Fitting a minibinder to a BON domain-containing protein from Pontibacter

An arginine on a loop of the target marks one end of the site, its positive charge facing an aspartate on the binder. Beside it runs a valine-rich strand, with a pair of histidines on the strand next door. The target is a BON domain-containing protein from Pontibacter, possibly just one domain of it, and the binder is an 83-residue miniprotein. Every structure and outcome here is computed, so the binding effects are plausible forecasts and have not been measured.

Target sequence: MGKRQIRIYRNQLADHLPDLLQQLTVQVVLRNRVVVQGVLQHVSVQELELLDGRRHKHTIPVPEVEEVIYDIEAPY

Starting binder: MKKIYKAKIKDEDGEPFKYLSDDEDGSNNYLAVEEDGTIYFTDSPYEPNPLISIRRDSAEEPDGLTFSLDGVEYIVEVVERLN

Modelled complex:
């Protein structure tokens, strides 16, 4: 029936690595309120690597991240 | 109703914000300001590309707004409102 939005806060990133790396487009919300959209290429305790739709790489320190958001299809 | 602005976006050294446009003077940046205050940055006034956005609490005109991306601070200069 539609899409479900998943929000993963900074302190939960390590618990959700497989989901974050499933090659879906995500929104990375930074603590300064800037949001960058792209596909996560690498996630560690120190940093995220994000490839945006214009193929720019963003290396984002995890402390600058507020949350990561993506949509999934509702399976039922 | 969202508001659409044409803007010049440059860093403190005058270098243009080029993530959405290769325009050397930064004049082909457009901002769509939603009613909730969210700003979407786009290289087209009518087909937003949500690669970069800013969450704000106010839908006021974004002239003079500063933001940081990848360690660089930029300033928005609104040129005109398109709608």
């Amino acid at each position: 029936m539609g899409k479900r939005q998943i929000r993963i806060y900074r302190n939960q990133l390590a618990d959700h690595l497989p989901d974050l790396l499933q090659q879906l487009t995500v929104q990375v919300v930074l603590r300064n309120r800037v949001v960058v959209q792209g596909v996560l290429q690498h996630v560690s305790v120190q940093e995220l690597e994000l490839l945006d739709g214009r193929r720019h790489k963003h290396t984002i320190p995890v402390p600058e991240v507020e949350e990561v958001i993506y949509d999934i299809e509702a399976p039922y | 109703m969202k508001k659409i602005y044409k803007a010049k976006i440059k860093d403190e050294d005058g270098e243009p914000f080029k993530y959405l446009s290769d325009d050397e003077d930064g004049s082909n940046n457009y901002l769509a300001v939603e009613e909730d205050g969210t700003i979407y940055f786009t290289d087209s006034p009518y087909e937003p590309n949500p690669l970069i956005s800013i969450r704000r609490d106010s839908a006021e005109e974004p002239d003079g707004l500063t933001f940081s991306l990848d360690g660089v601070e930029y300033i928005v200069e609104v040129v005109e409102r398109l709608n």

At the start, binder L51, S53 and R55 form backbone hydrogen bonds with target Q37, V35 and R33, pairing the chains like strands in a sheet. Binder D43 meets that loop arginine, target R54, while binder Y19, L69 and D70 gather around target H58. Each variant applies its swaps to the binder that is the best design so far, and is compared with it.

Problem: If T42L were made, would predicted binding to the target suffer?

Solution: No, it would improve. Position 42 lies on the binder's third strand, and neither threonine nor leucine keeps a steady contact with the target. The more hydrophobic leucine may help the binder's own packing, but the interface offers no explanation. T42L is carried forward.

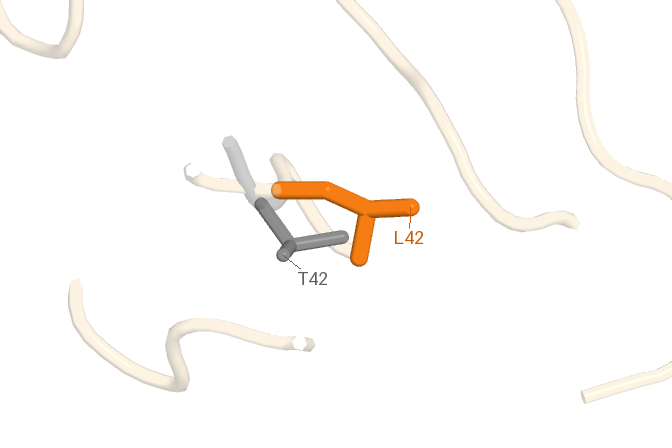
T42L, with no target residue near enough to draw; close-ups show the old side chain in gray, the new one in orange and target residues in blue. In every panel, a dashed line is a polar contact in that particular model; the text follows the consensus of the predictions, so the two can differ.

Problem: What does I52P do to the modelled strength of the complex?

Solution: It weakens it. Binder I52, on the pairing fourth strand, only grazes target V34 and V35, and proline similarly brushes V35, V36 and D52. Binder D43 gains packing against target R54, but binder L51 loses its backbone hydrogen bond with target Q37. Proline has no amide hydrogen and restricts the backbone, so it probably distorts the strand pairing. I52 stays.

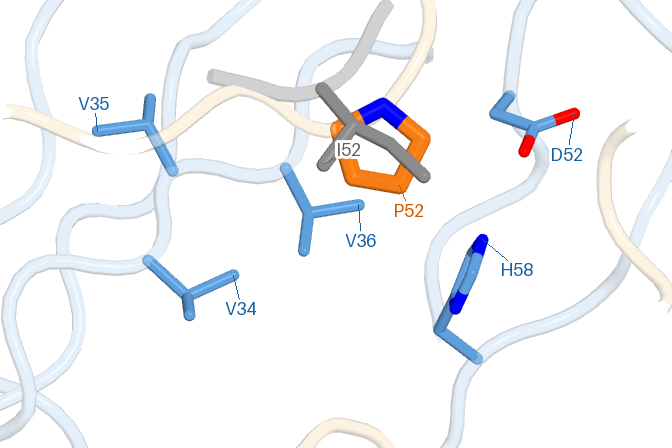
I52P beside target V34, V35, V36, D52 and H58.

Problem: Could you tell me whether S53K makes this a weaker binder in the predictions?

Solution: Yes, a weaker one. Lysine keeps the serine's backbone hydrogen bond with target V35, adds packing against that valine and hydrogen bonds to target Q27. Those additions do not account for a loss. One possibility is that a long, charged side chain is costly to hold in this spot. Serine stays.

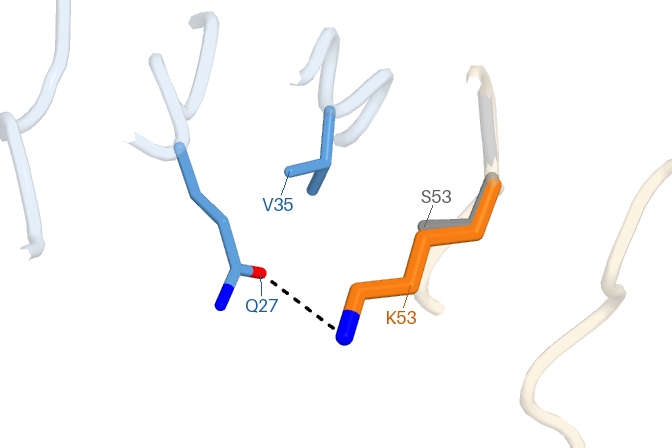
S53K with target Q27 and V35.

Problem: Is predicted binding improved by N49H?

Solution: It appears not; it worsens. Position 49 is in the binder loop leading into the pairing strand, and neither residue holds a steady target contact. Asparagine often suits turns, so the loop's shape may matter, though that is a guess. The swap is dropped.

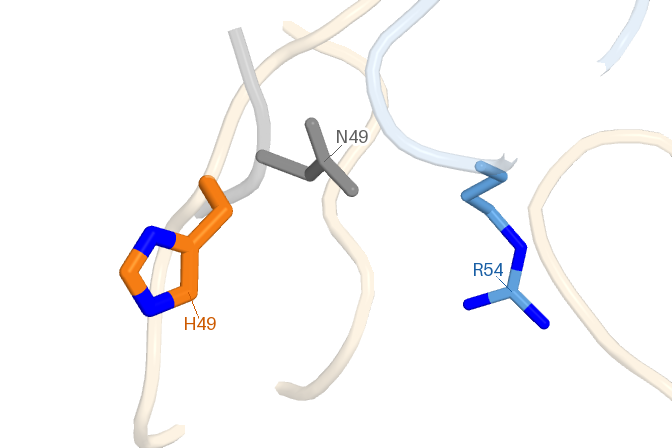
N49H near target R54.

Problem: Does Y19W sacrifice computed binding strength?

Solution: Yes, it does. Binder Y19, in a loop, rests against target H56 and H58 and makes a backbone hydrogen bond to target R54. Tryptophan keeps H58 and reaches target V36, but gives up the H56 packing and the hydrogen bond. The larger ring seems to sit less well against the histidine pair, and tyrosine stays.

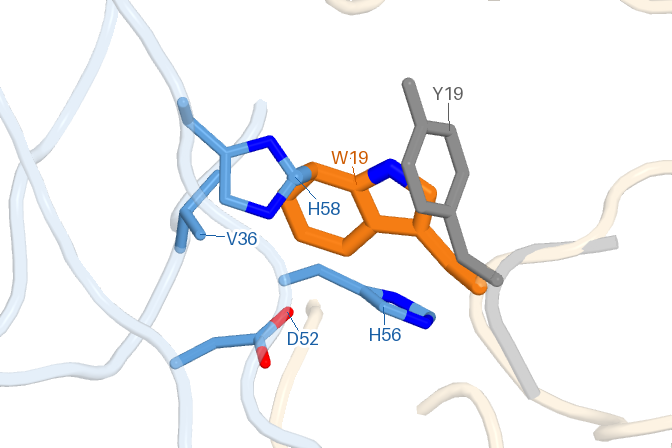
Y19W among target V36, D52, H56 and H58.

Problem: If Y19V+S53V were made, would predicted binding suffer?

Solution: Yes, badly. Valine at binder position 19 retains the backbone bond to target R54 and the packing on H58, but loses H56, as tryptophan did. Valine at 53 keeps the strand pairing and packs against target V35. Losing the aromatic ring is a plausible cost, but the blame cannot be divided between two simultaneous swaps. Neither is kept.

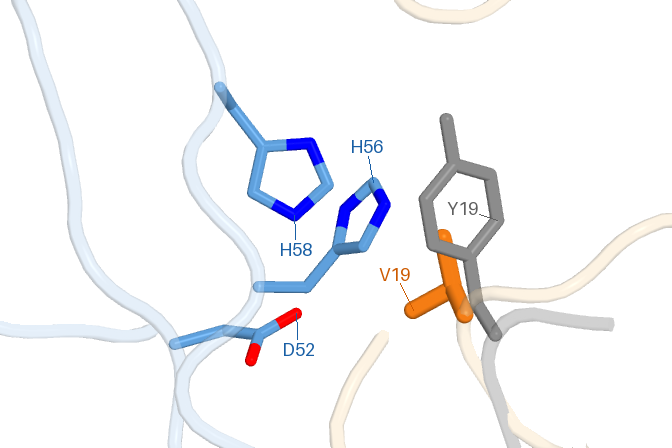
The Y19V swap of this variant, with target D52, H56 and H58.

Problem: What does L69I do to the expected strength of the complex?

Solution: It weakens it. Leucine, on the binder's fifth strand, leans on target H58, whereas isoleucine leans on target V36. Binder Y19 also loses its backbone bond to target R54. The two side chains are equally large and similarly greasy, so the difference is probably shape: isoleucine branches closer to the backbone. L69 stays.

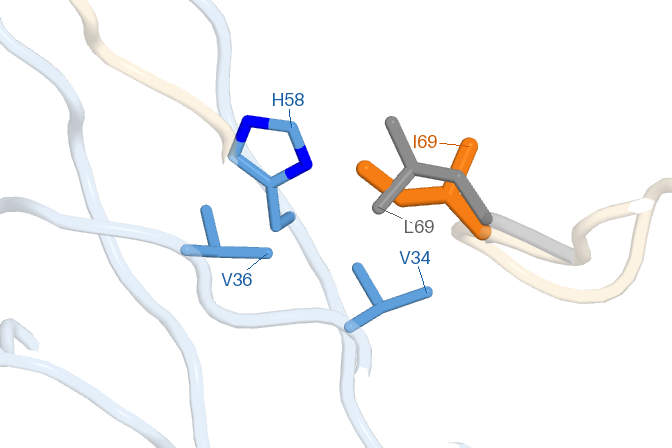
L69I with target V34, V36 and H58.

Problem: I wonder whether R55L+R56I makes this a weaker binder in the model?

Solution: Yes, much weaker. Binder R55, in the loop after the pairing strand, lies across target V29 and V35 and forms a salt bridge with target E67, despite the nearby positive charge of target R7. Leucine escapes that repulsion and keeps V35 and the backbone bond with target R33, but loses V29 and the salt bridge. Position 56 has no steady target contact either way. R55L is therefore the likelier cause, although it is not tested alone. Both arginines stay.

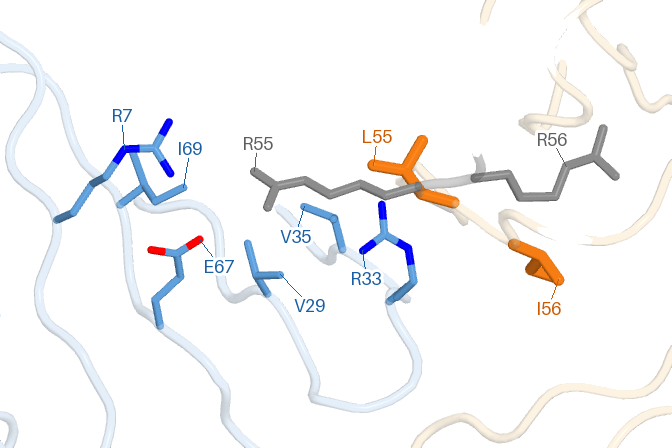
R55L+R56I with target R7, V29, R33, V35, E67 and I69.

Problem: Is this binder improved by L51D, according to the predictions?

Solution: It appears so. Leucine in this binder loop packs against target G53 and R54. Aspartate preserves the backbone bond with target Q37, hydrogen bonds to the backbone of G53 and forms a salt bridge with R54. It also presses against target D52, a like charge, but the new polar partners seem to outweigh that.

Elsewhere, binder N49 gains a hydrogen bond to target Q37 and binder I54 settles against target V34. Binder Y19 loses its backbone bond to target R54, which suggests that bond is dispensable. L51D joins T42L in the best design so far.

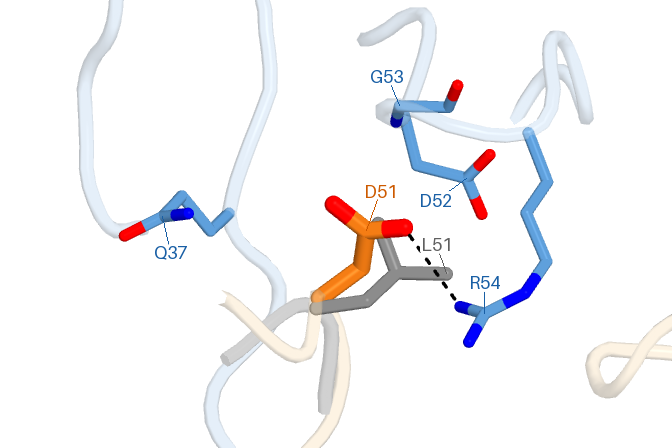
L51D with target Q37, D52, G53 and R54.

Problem: Does F67M sacrifice predicted binding strength?

Solution: No, strength is about the same. Phenylalanine and methionine both pack against target V34 from the binder's fifth strand, although binder I54 loses its own contact with that valine. A flexible hydrophobic side chain apparently serves as well as a ring. With nothing gained, F67 stays.

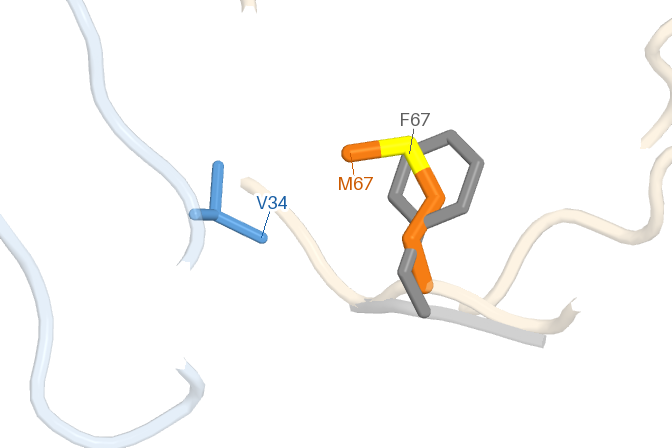
F67M against target V34.

Problem: If N49F+S53E were made, would modelled binding suffer?

Solution: Yes, severely. Phenylalanine cannot make the hydrogen bond from binder N49 to target Q37. Glutamate at 53 keeps the strand pairing and packs on target V35, as lysine and valine did. The interface also shifts: binder Y19 leaves target H58 for D52 and R54, binder I54 loses target V34, and binder R55 loses target V29. Other swaps at both positions have already hurt on their own, so either could contribute. Both are dropped.

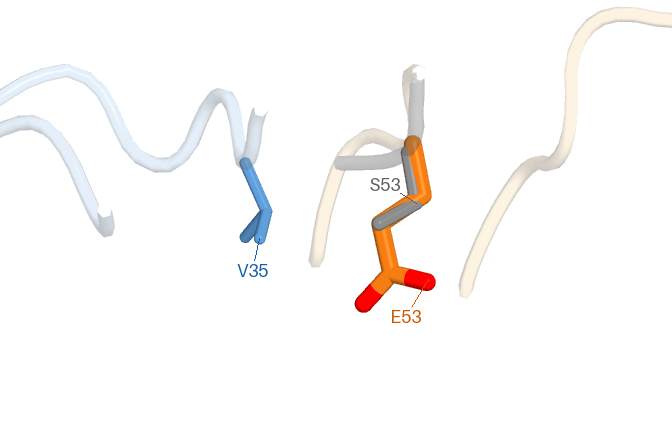
The S53E swap of this variant, beside target V35.

Problem: What does S68N+D70E do to the computed strength of the complex?

Solution: It strengthens it. On the binder's fifth strand, asparagine keeps the serine's backbone hydrogen bond to target N32. In the following loop, glutamate packs against and hydrogen bonds to target H58 just as aspartate does, and its extra methylene seems to let it reach the backbone of target T59 too. Binder I54 loses contact with target V34. The new bond points toward D70E, but the gain belongs to the pair, and both are carried forward.

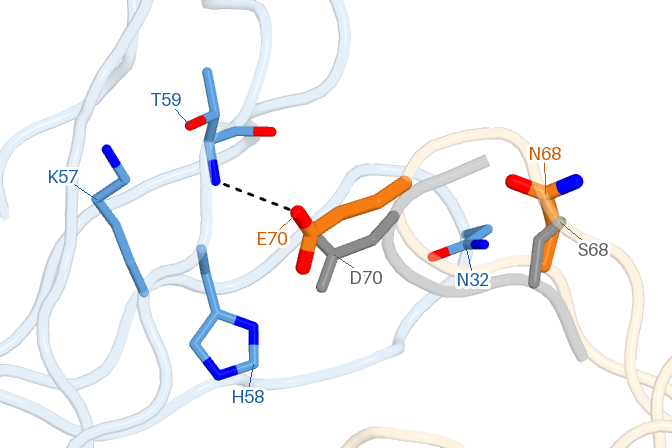
S68N+D70E with target N32, K57, H58 and T59.

Problem: Might you tell me whether N68A leaves a weaker binder in the predictions?

Solution: Not weaker, just about equivalent. Alanine makes the same backbone bond to target N32, and binder E70 adds packing against target T59. The asparagine side chain looks unnecessary, which supports the inference that glutamate drives the previous gain. N68 remains in place.

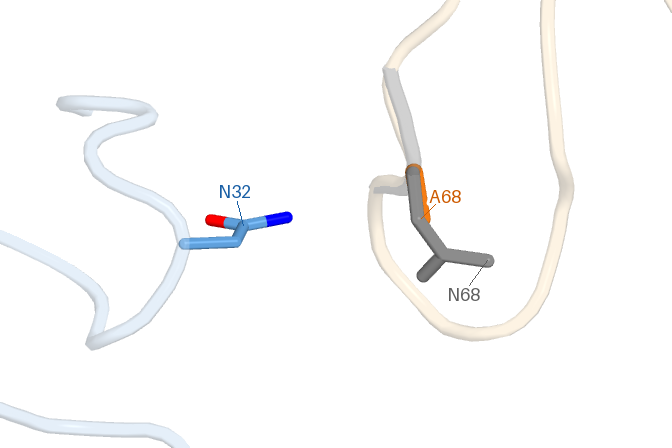
N68A beside target N32.

Problem: Is computed binding improved by M1G+N68A?

Solution: It appears not; little changes. The binder's first residue has no steady target contact as methionine or glycine, and alanine again preserves the bond to target N32. Binder I54 touches target V34 and binder E70 packs on target T59, with no evident benefit. Neither swap is kept.

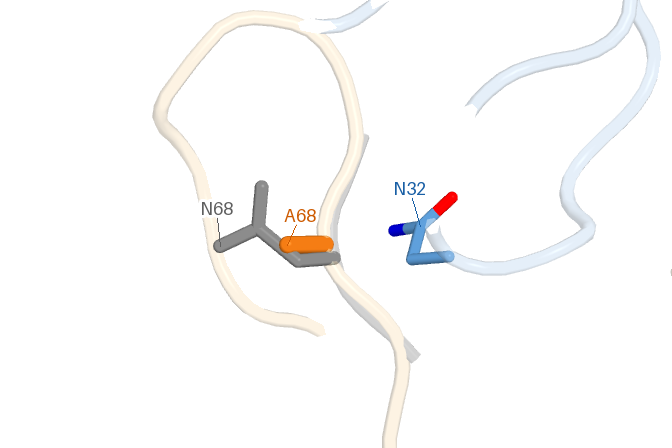
The N68A swap of this variant, next to target N32.

Problem: Does E47P sacrifice expected binding strength?

Solution: No, it is roughly preserved. In the best design so far, this binder loop glutamate forms a salt bridge with target R54, and proline gives that up. Meanwhile binder K18 gains a backbone hydrogen bond to target H56, and binder D51 packs on target G53. With binder D43 and D51 already serving the arginine, another acid may be redundant. E47 stays.

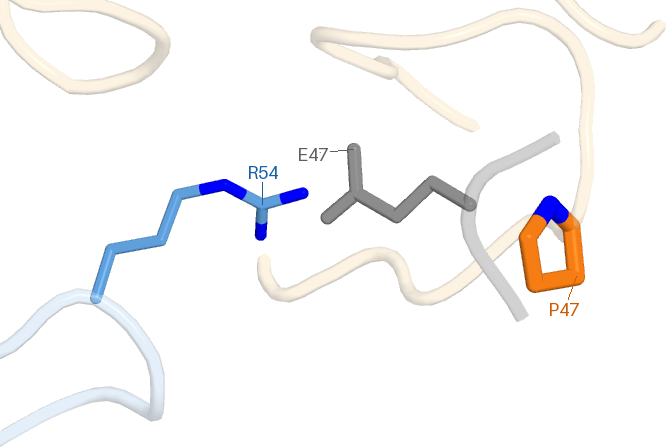
E47P near target R54.

Problem: If L69D were made, would predicted binding suffer?

Solution: Yes, greatly, and the model can no longer place the binder with confidence. By now binder L69 only lightly touches target L30, V34 and V36, but all are hydrophobic. A charge beside them would probably be poorly solvated, and might unsettle the binder's own fold. Without a reliable pose, this remains conjecture. Leucine stays.

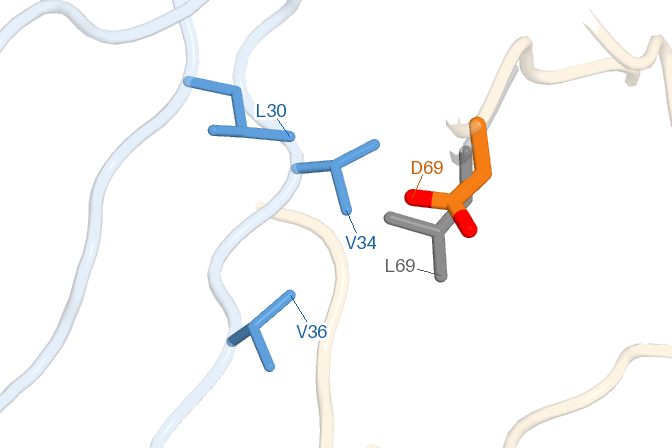
L69D laid onto the earlier design's pose, with target L30, V34 and V36.

The best design overall carries T42L+L51D+S68N+D70E. It is predicted to bind far better than the start, with a confidently modelled interface.

Final binder: MKKIYKAKIKDEDGEPFKYLSDDEDGSNNYLAVEEDGTIYFLDSPYEPNPDISIRRDSAEEPDGLTFNLEGVEYIVEVVERLN

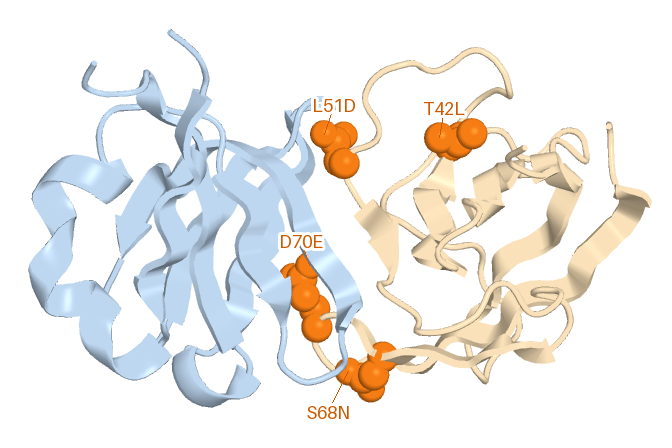
The whole final complex, with the target pale blue, the binder pale orange and the side chains that differ from the start as orange spheres.

The predictions favor a binder that pairs its backbone with target Q37, V35 and R33 through positions 51, 53 and 55, with a small serine at 53 and no proline at 52. They favor acids around target R54, especially aspartate at binder 51 alongside D43, while E47 is optional. At the other end of the strand, binder R55 appears to suit the combination of target V29, V35 and E67, and binder D57 pairs with target R33.

Around target H56 and H58, the preferred side chains are tyrosine at binder 19 and, probably, glutamate at 70, which also reaches the backbone of target T59. The hydrophobic patch around target V34 accepts phenylalanine or methionine at binder 67 and favors leucine at 69. Position 68 works through its backbone and tolerates alanine, while leucine at 42 and asparagine at 49 are favored for less clear reasons. The predictions argue against larger residues at 53, rings at 49, replacing the tyrosine at 19 or the arginine at 55, and either isoleucine or a negative charge at 69.